Mutating a minibinder against gluconate 2-dehydrogenase subunit 3

The target was gluconate 2-dehydrogenase subunit 3 from Pseudomonadota, possibly one domain of it: MLSQSGVISELSGLEQETLLCVVSHMIPPSEELRLPGASDAKIFADILRSIGRDLPALRRALYVLNEMAGQRLDALAPAHQATLVTSYRSTHPDLAAVLGAVTVRCYYRDDRVMASLGMERRPPFPLGFDVPQGDWSLLEPVRLRGKIYRDVY

The starting design was a 70-residue minibinder: GNLSPSPEADRNDDGKPAIYFYDGDDPVVEATLDKDNELVLKSLNGGDPSKISPAAAEVAKQVLKWLSPS

The two are predicted to dock like this:
Amino acid sequence: MLSQSGVISELSGLEQETLLCVVSHMIPPSEELRLPGASDAKIFADILRSIGRDLPALRRALYVLNEMAGQRLDALAPAHQATLVTSYRSTHPDLAAVLGAVTVRCYYRDDRVMASLGMERRPPFPLGFDVPQGDWSLLEPVRLRGKIYRDVY
Amino acid sequence: GNLSPSPEADRNDDGKPAIYFYDGDDPVVEATLDKDNELVLKSLNGGDPSKISPAAAEVAKQVLKWLSPS
């Protein structure tokens, strides 16, 4: 069965729509912080690809959530979804934790999220670079933003 | 330099929900909520909590609130 994101997944279409809905409540997009939400298509595709050994727990979390919704979380109006999600977090904290775990690991590793949060990969260090005098005033600021900041402990 | 986080939702030694920020393979900052639901950033392995941007701290706070029952 082909998923809605085009990623082949063991989650059913219903399970994927439920997950998409709940992650949008967990981490909504923010214009103020210039951040995508966890329902962003690239981030969500990463979530679907990265479920791994969490699959049985994730399916149970989604099943219980849809049971509380009467059938489908995504069929409820947004305000009702928000109230239900709040109740779910209170009554099923371990299941909510599963949803959090699969979402957060993918959200924080997204390049746009990392860039917006000021989380940059270290650039390669320049190696013994010969610069003619006069030209080095045009060197990019290479260095090593890479001051050794105790990368290893 | 900025941390390259791979946060995990986990429980710390006190059994509280925690998010960890990594430098490579090493966790260097632990984020938790205190009793007033305020974010607490704790250094691990000599890490520097000031490298966590305000936006990253706010997202971590939202996630930790998700994991903490009302």

The site was largely helical. The binder's helix lay across target Leu33, Val104, Tyr107 and Tyr108, and ended near a hydrophobic pocket flanked by target Arg89. All structures and outcomes here were computed, and none was confirmed by experiment. Mutations always refer to the binder.

Round 1. Asn45 to Phe, Trp66 to Tyr and Ser68 to Ile were made together. Asn45 had no steady contact, Trp66 sat among target Val22, Met26, Val85, Arg89, Ala96 and Leu99, and the Ser68 backbone hydrogen-bonded to target Arg89. Predicted binding was judged worse than for the starting design, which was retained. The variant could not be placed reliably, so its contacts offered no explanation.

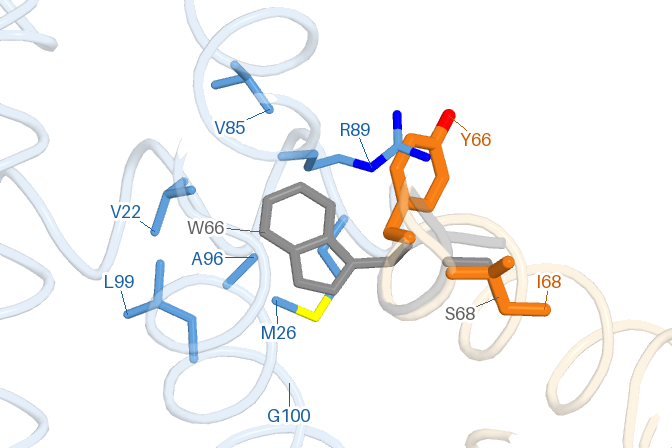
Trp66 to Tyr and Ser68 to Ile near target Met26 and Arg89, with old side chains gray, new ones orange and target residues blue. These views use one predicted model apiece and draw its polar contacts as dashes; the text counts only contacts that most of the models share.

Round 2. Pro5 to Phe came with Asp23 to Arg and Glu58 to Met. Pro5 had grazed target Tyr108, Asp23 had no steady partner, and Glu58 rested against target Leu33. The variant was predicted to bind about as strongly and was set aside. Phe5 met target Tyr108 and Met119, and Met58 stayed against Leu33, but binder Ala60 lost its backbone hydrogen bond to Tyr108, perhaps offsetting any gain.

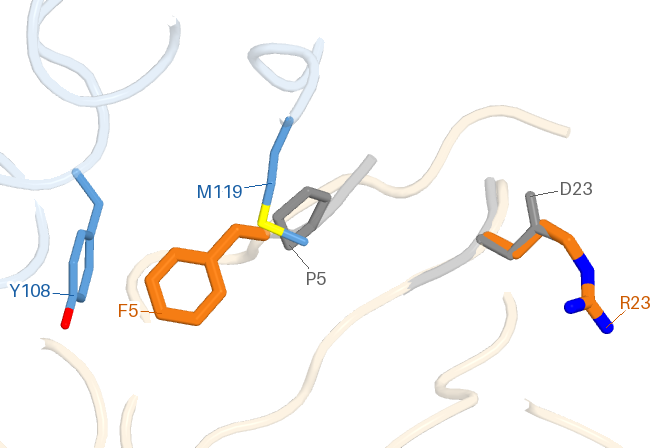
Pro5 to Phe and Asp23 to Arg, with target Tyr108 and Met119.

Round 3. Leu3 to Ile changed a loop residue with no lasting target contact. This likely made the binder neither tighter nor looser in the prediction, and Leu3 stayed. Ile3 only brushed target Pro124, probably too lightly to matter.

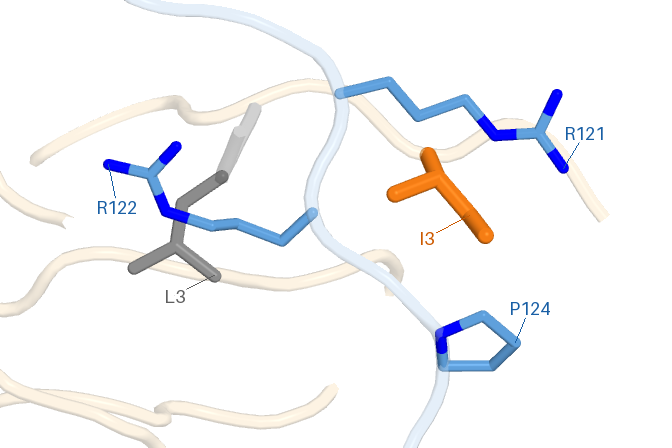
Leu3 to Ile, with target Arg121, Arg122 and Pro124.

Round 4. Pro7 to Phe, Gly46 to Met and Val59 to Leu were combined. Pro7 had touched target Tyr108, Val59 both Tyr107 and Tyr108, and Gly46 nothing consistently. Computed binding appeared unchanged, so the starting design stood. Phe7 and Leu59 preserved those contacts, and Leu59 also reached target Leu117. However, binder Val63 and Leu67 lost contact with target Ile27 and Ala97, respectively, suggesting a trade of one patch for another.

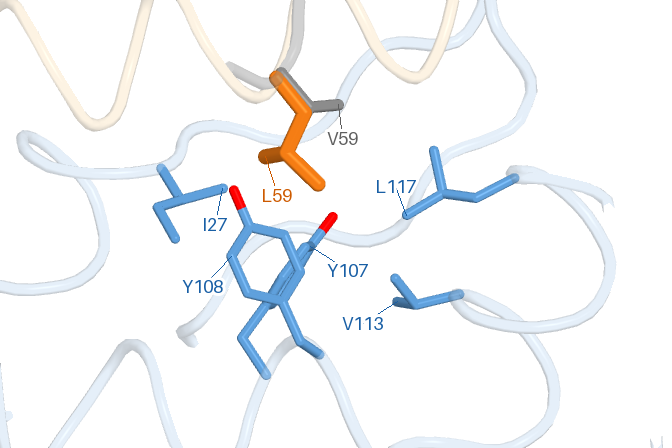
Val59 to Leu, with target Tyr107, Tyr108 and Leu117.

Round 5. Asp10 to Glu lengthened an acidic strand residue that had no steady target contact. The modelled interaction was favored, and this became the best design so far. Glu10 had no steady partner either, but the binder shifted and its Val59 gained contact with target Leu35. The benefit may therefore have been indirect.

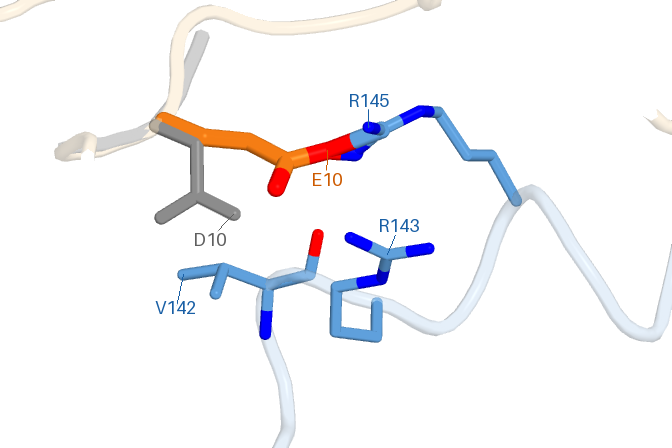
Asp10 to Glu, with target Val142, Arg143 and Arg145.

Round 6. Trp66 to Leu replaced the helix residue that occupied the pocket and hydrogen-bonded to target Arg89 and the Ala96 backbone. Predicted binding came out weaker than for the best design so far, and Trp66 stayed. In a different pose, Leu66 touched target Met26, Ile27, Gly100, Thr103 and Val104, without either hydrogen bond. Hydrophobic character alone seemed insufficient to replace the large indole ring.

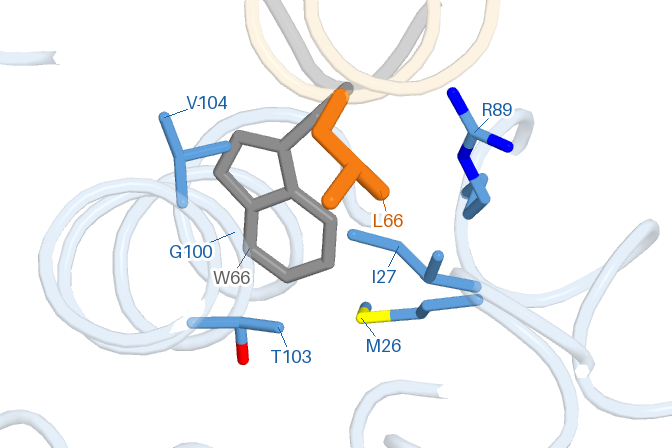
Trp66 to Leu, with target Met26, Ile27, Arg89 and Val104.

Round 7. Glu58 to His altered the helix residue lying against target Leu33. Predicted binding was judged better, and His58 was carried forward with Glu10. Histidine touched the same leucine. A largely neutral ring may suit that nonpolar neighbor better than a carboxylate does, although neutral methionine had brought no gain alongside the other mutations of round 2.

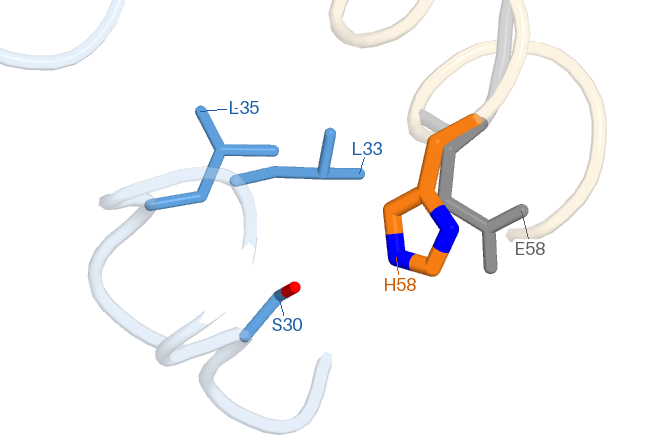
Glu58 to His, with target Ser30, Leu33 and Leu35.

Round 8. Ala60 to Ile enlarged a helix residue that by now only skimmed target Tyr108. The variant was expected to bind less strongly and was dropped. Ile60 made fuller contact with the tyrosine, but its branched bulk may have nudged the helix out of a better position.

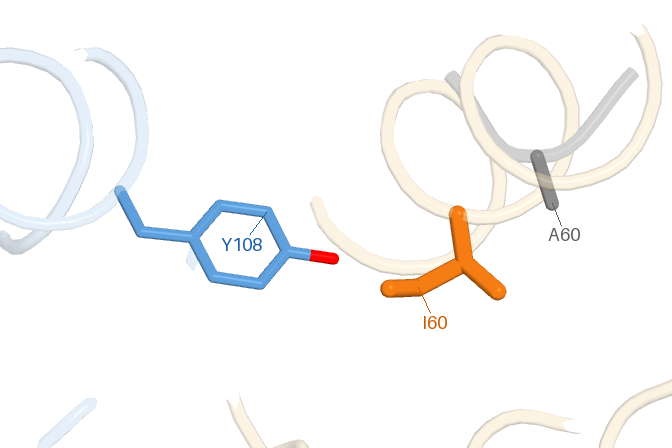
Ala60 to Ile beside target Tyr108.

Round 9. Asn2 to His, His58 to Glu and Lys65 to Val came together. Asn2 had grazed target Gly118, His58 lay against target Leu33, and the Lys65 backbone hydrogen-bonded to target Arg89. The prediction pointed to a looser binder, and none was kept. His2 reached target Pro132, while the other two positions held their contacts. Reversing round 7 plausibly contributed, though the three effects were not separated.

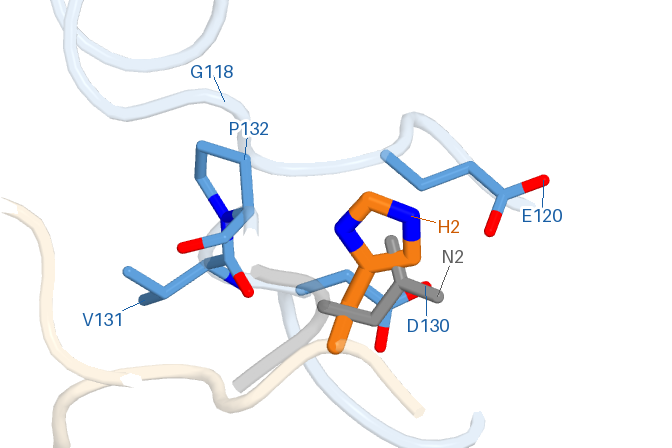
Asn2 to His, with target Gly118 and Pro132.

Round 10. Gly1 to Ser modified the first residue, which lightly touched target Leu117 and Gly118. Computed binding appeared unchanged, and Gly1 stayed. Ser1 had no steady contact, suggesting that those light touches had contributed little.

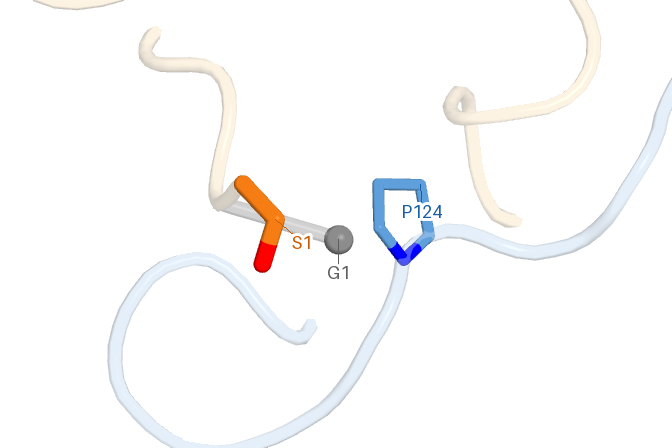
Gly1 to Ser, with target Pro124.

Round 11. Val63 to Met accompanied Pro69 to Gln and Ser70 to Asn. Val63 had rested on target Val104, Pro69 brushed target Arg89 and Ser90, and the Ser70 backbone hydrogen-bonded to Ser90. The modelled interaction was disfavored, and the set was dropped. Met63 still met Val104 and Gln69 reached target Pro93, but Asn70 lost the hydrogen bond. That loss or the longer side chain at 63 could have been responsible.

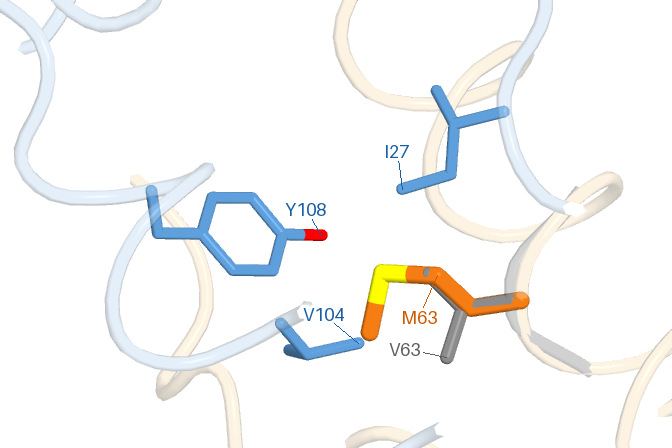
Val63 to Met, with target Ile27, Val104 and Tyr108.

Round 12. Trp66 to Tyr, this time alone, exchanged the ring in the pocket. Predicted binding came out weaker, so Trp66 remained. Tyr66 kept both hydrogen bonds and touched target Met26, Arg89, Ala96 and Gly100, but no longer Val22, Val85 or Leu99. As with leucine, the smaller side chain probably left the pocket underfilled.

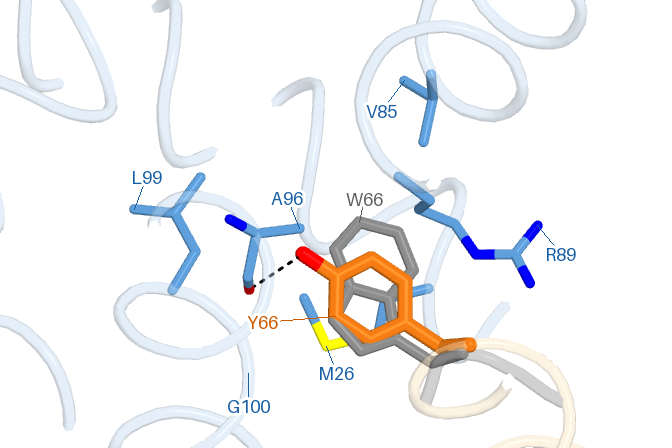
Trp66 to Tyr, with target Met26, Val85, Ala96 and Leu99.

Round 13. Ser70 to Thr added a methyl group to the last residue, whose backbone hydrogen-bonded to target Ser90. Predicted binding was judged equivalent, and Ser70 stayed. Thr70 only grazed Ser90, while binder Asn2 settled against target Gly118, possibly compensating.

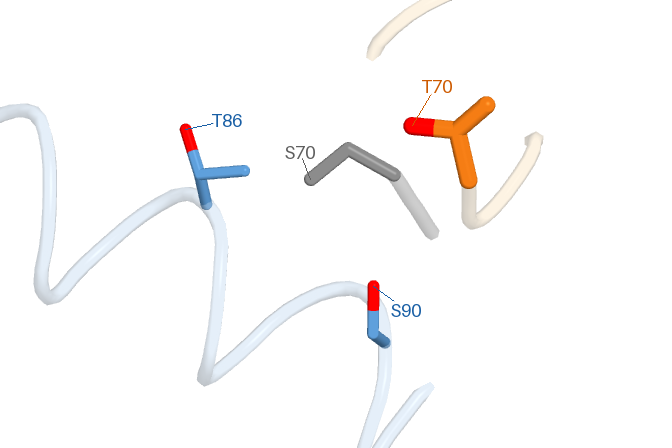
Ser70 to Thr, with target Thr86 and Ser90.

Round 14. Asn2 to Ser, Val59 to Leu and Ser68 to Glu were combined. Asn2 had skimmed target Gly118, Val59 touched target Leu35, Tyr107 and Tyr108, and the Ser68 backbone hydrogen-bonded to target Arg89. The variant was expected to bind less strongly and was discarded. Leu59 added target Leu117, but Ser2 and Glu68 had no steady contacts, and binder Pro5 left Tyr108. These losses may have outweighed the added contact.

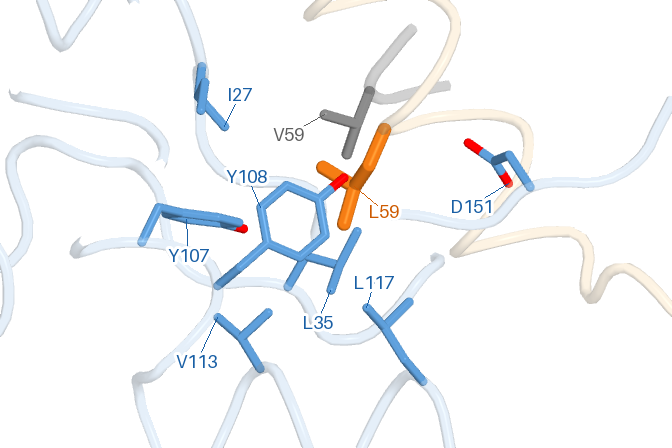
Val59 to Leu, with target Leu35, Tyr107, Tyr108 and Leu117.

Round 15. Pro7 to Asn replaced a loop residue now in glancing contact with target Val104 and Arg105. The prediction suggested neither a tighter nor a looser binder, and Pro7 stayed. Asn7 brushed the same residues and target Tyr108, consistent with a tolerant position at the rim.

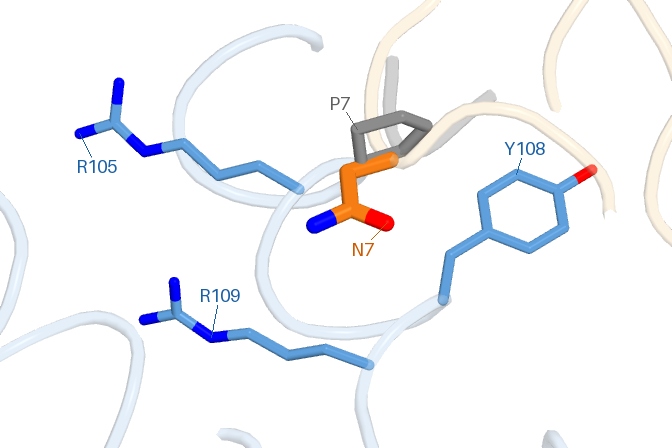
Pro7 to Asn, with target Arg105, Tyr108 and Arg109.

Round 16. Ala56 to Met extended a helix residue that just reached target Leu117. Computed binding appeared unchanged, and Ala56 stayed. Met56 lay more fully against the leucine, but the cost of ordering a flexible side chain may have cancelled the benefit.

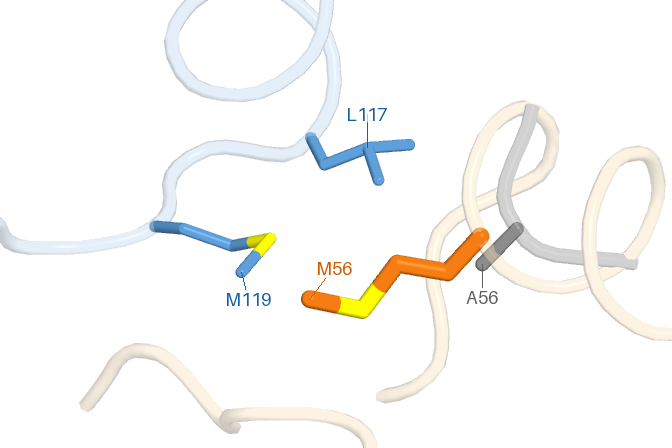
Ala56 to Met, with target Leu117 and Met119.

Round 17. Leu3 to Tyr, Asn37 to Arg and Ser68 to Thr were made together. Leu3 had grazed target Met119, Asn37 had no steady partner, and the Ser68 backbone hydrogen-bonded to target Arg89. The modelled interaction was favored, and all three were kept. Thr68 preserved the hydrogen bond, Tyr3 had no steady contact, and Arg37 sat near Arg89, a normally repulsive pairing. Those contacts did not explain the gain, though binder Pro69 settling against Arg89 may have helped. No single mutation could be credited.

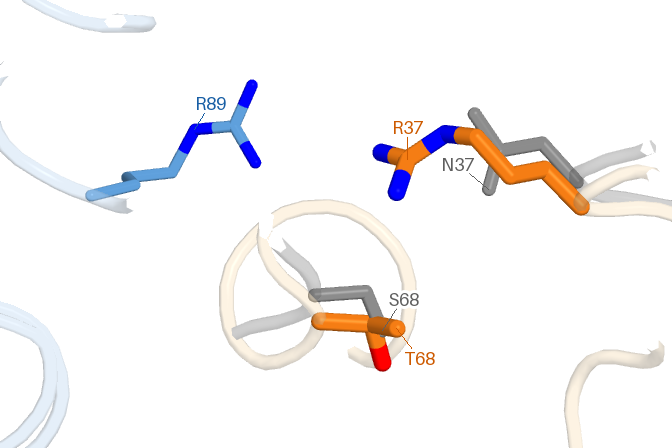
Ser68 to Thr and Asn37 to Arg near target Arg89.

The best design overall carried Leu3 to Tyr, Asp10 to Glu, Asn37 to Arg, Glu58 to His and Ser68 to Thr. Its interface was confidently modelled, and its predicted binding ranked far above that of the start.

Its sequence was: GNYSPSPEAERNDDGKPAIYFYDGDDPVVEATLDKDRELVLKSLNGGDPSKISPAAAHVAKQVLKWLTPS

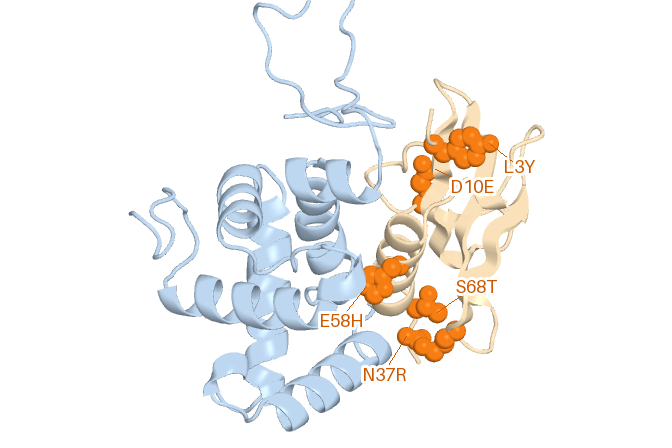
The final complex, with the target pale blue, the binder pale orange and side chains differing from the start as orange spheres.

For this target, the predictions favored a helix anchored by tryptophan at binder position 66, large enough to reach target Val22, Val85 and Leu99 while hydrogen-bonding to the Ala96 backbone. Along that helix they favored histidine over glutamate at 58 and a small alanine at 60. Compact valines at 59 and 63 covered target Leu35, Val104, Tyr107 and Tyr108, and longer replacements, tried only in combinations, brought no gain. Binder Leu67 covered target Ala97, while the backbones at 65 and 68 held target Arg89, with serine or threonine both suiting 68.

The predictions also favored Glu10, and Tyr3, Arg37 and Thr68 as a set, for less clear reasons. They argued against shrinking residue 66, putting a bulky branched residue at 60 and, less certainly, disturbing the tail's hydrogen bonds to target Arg89 and Ser90.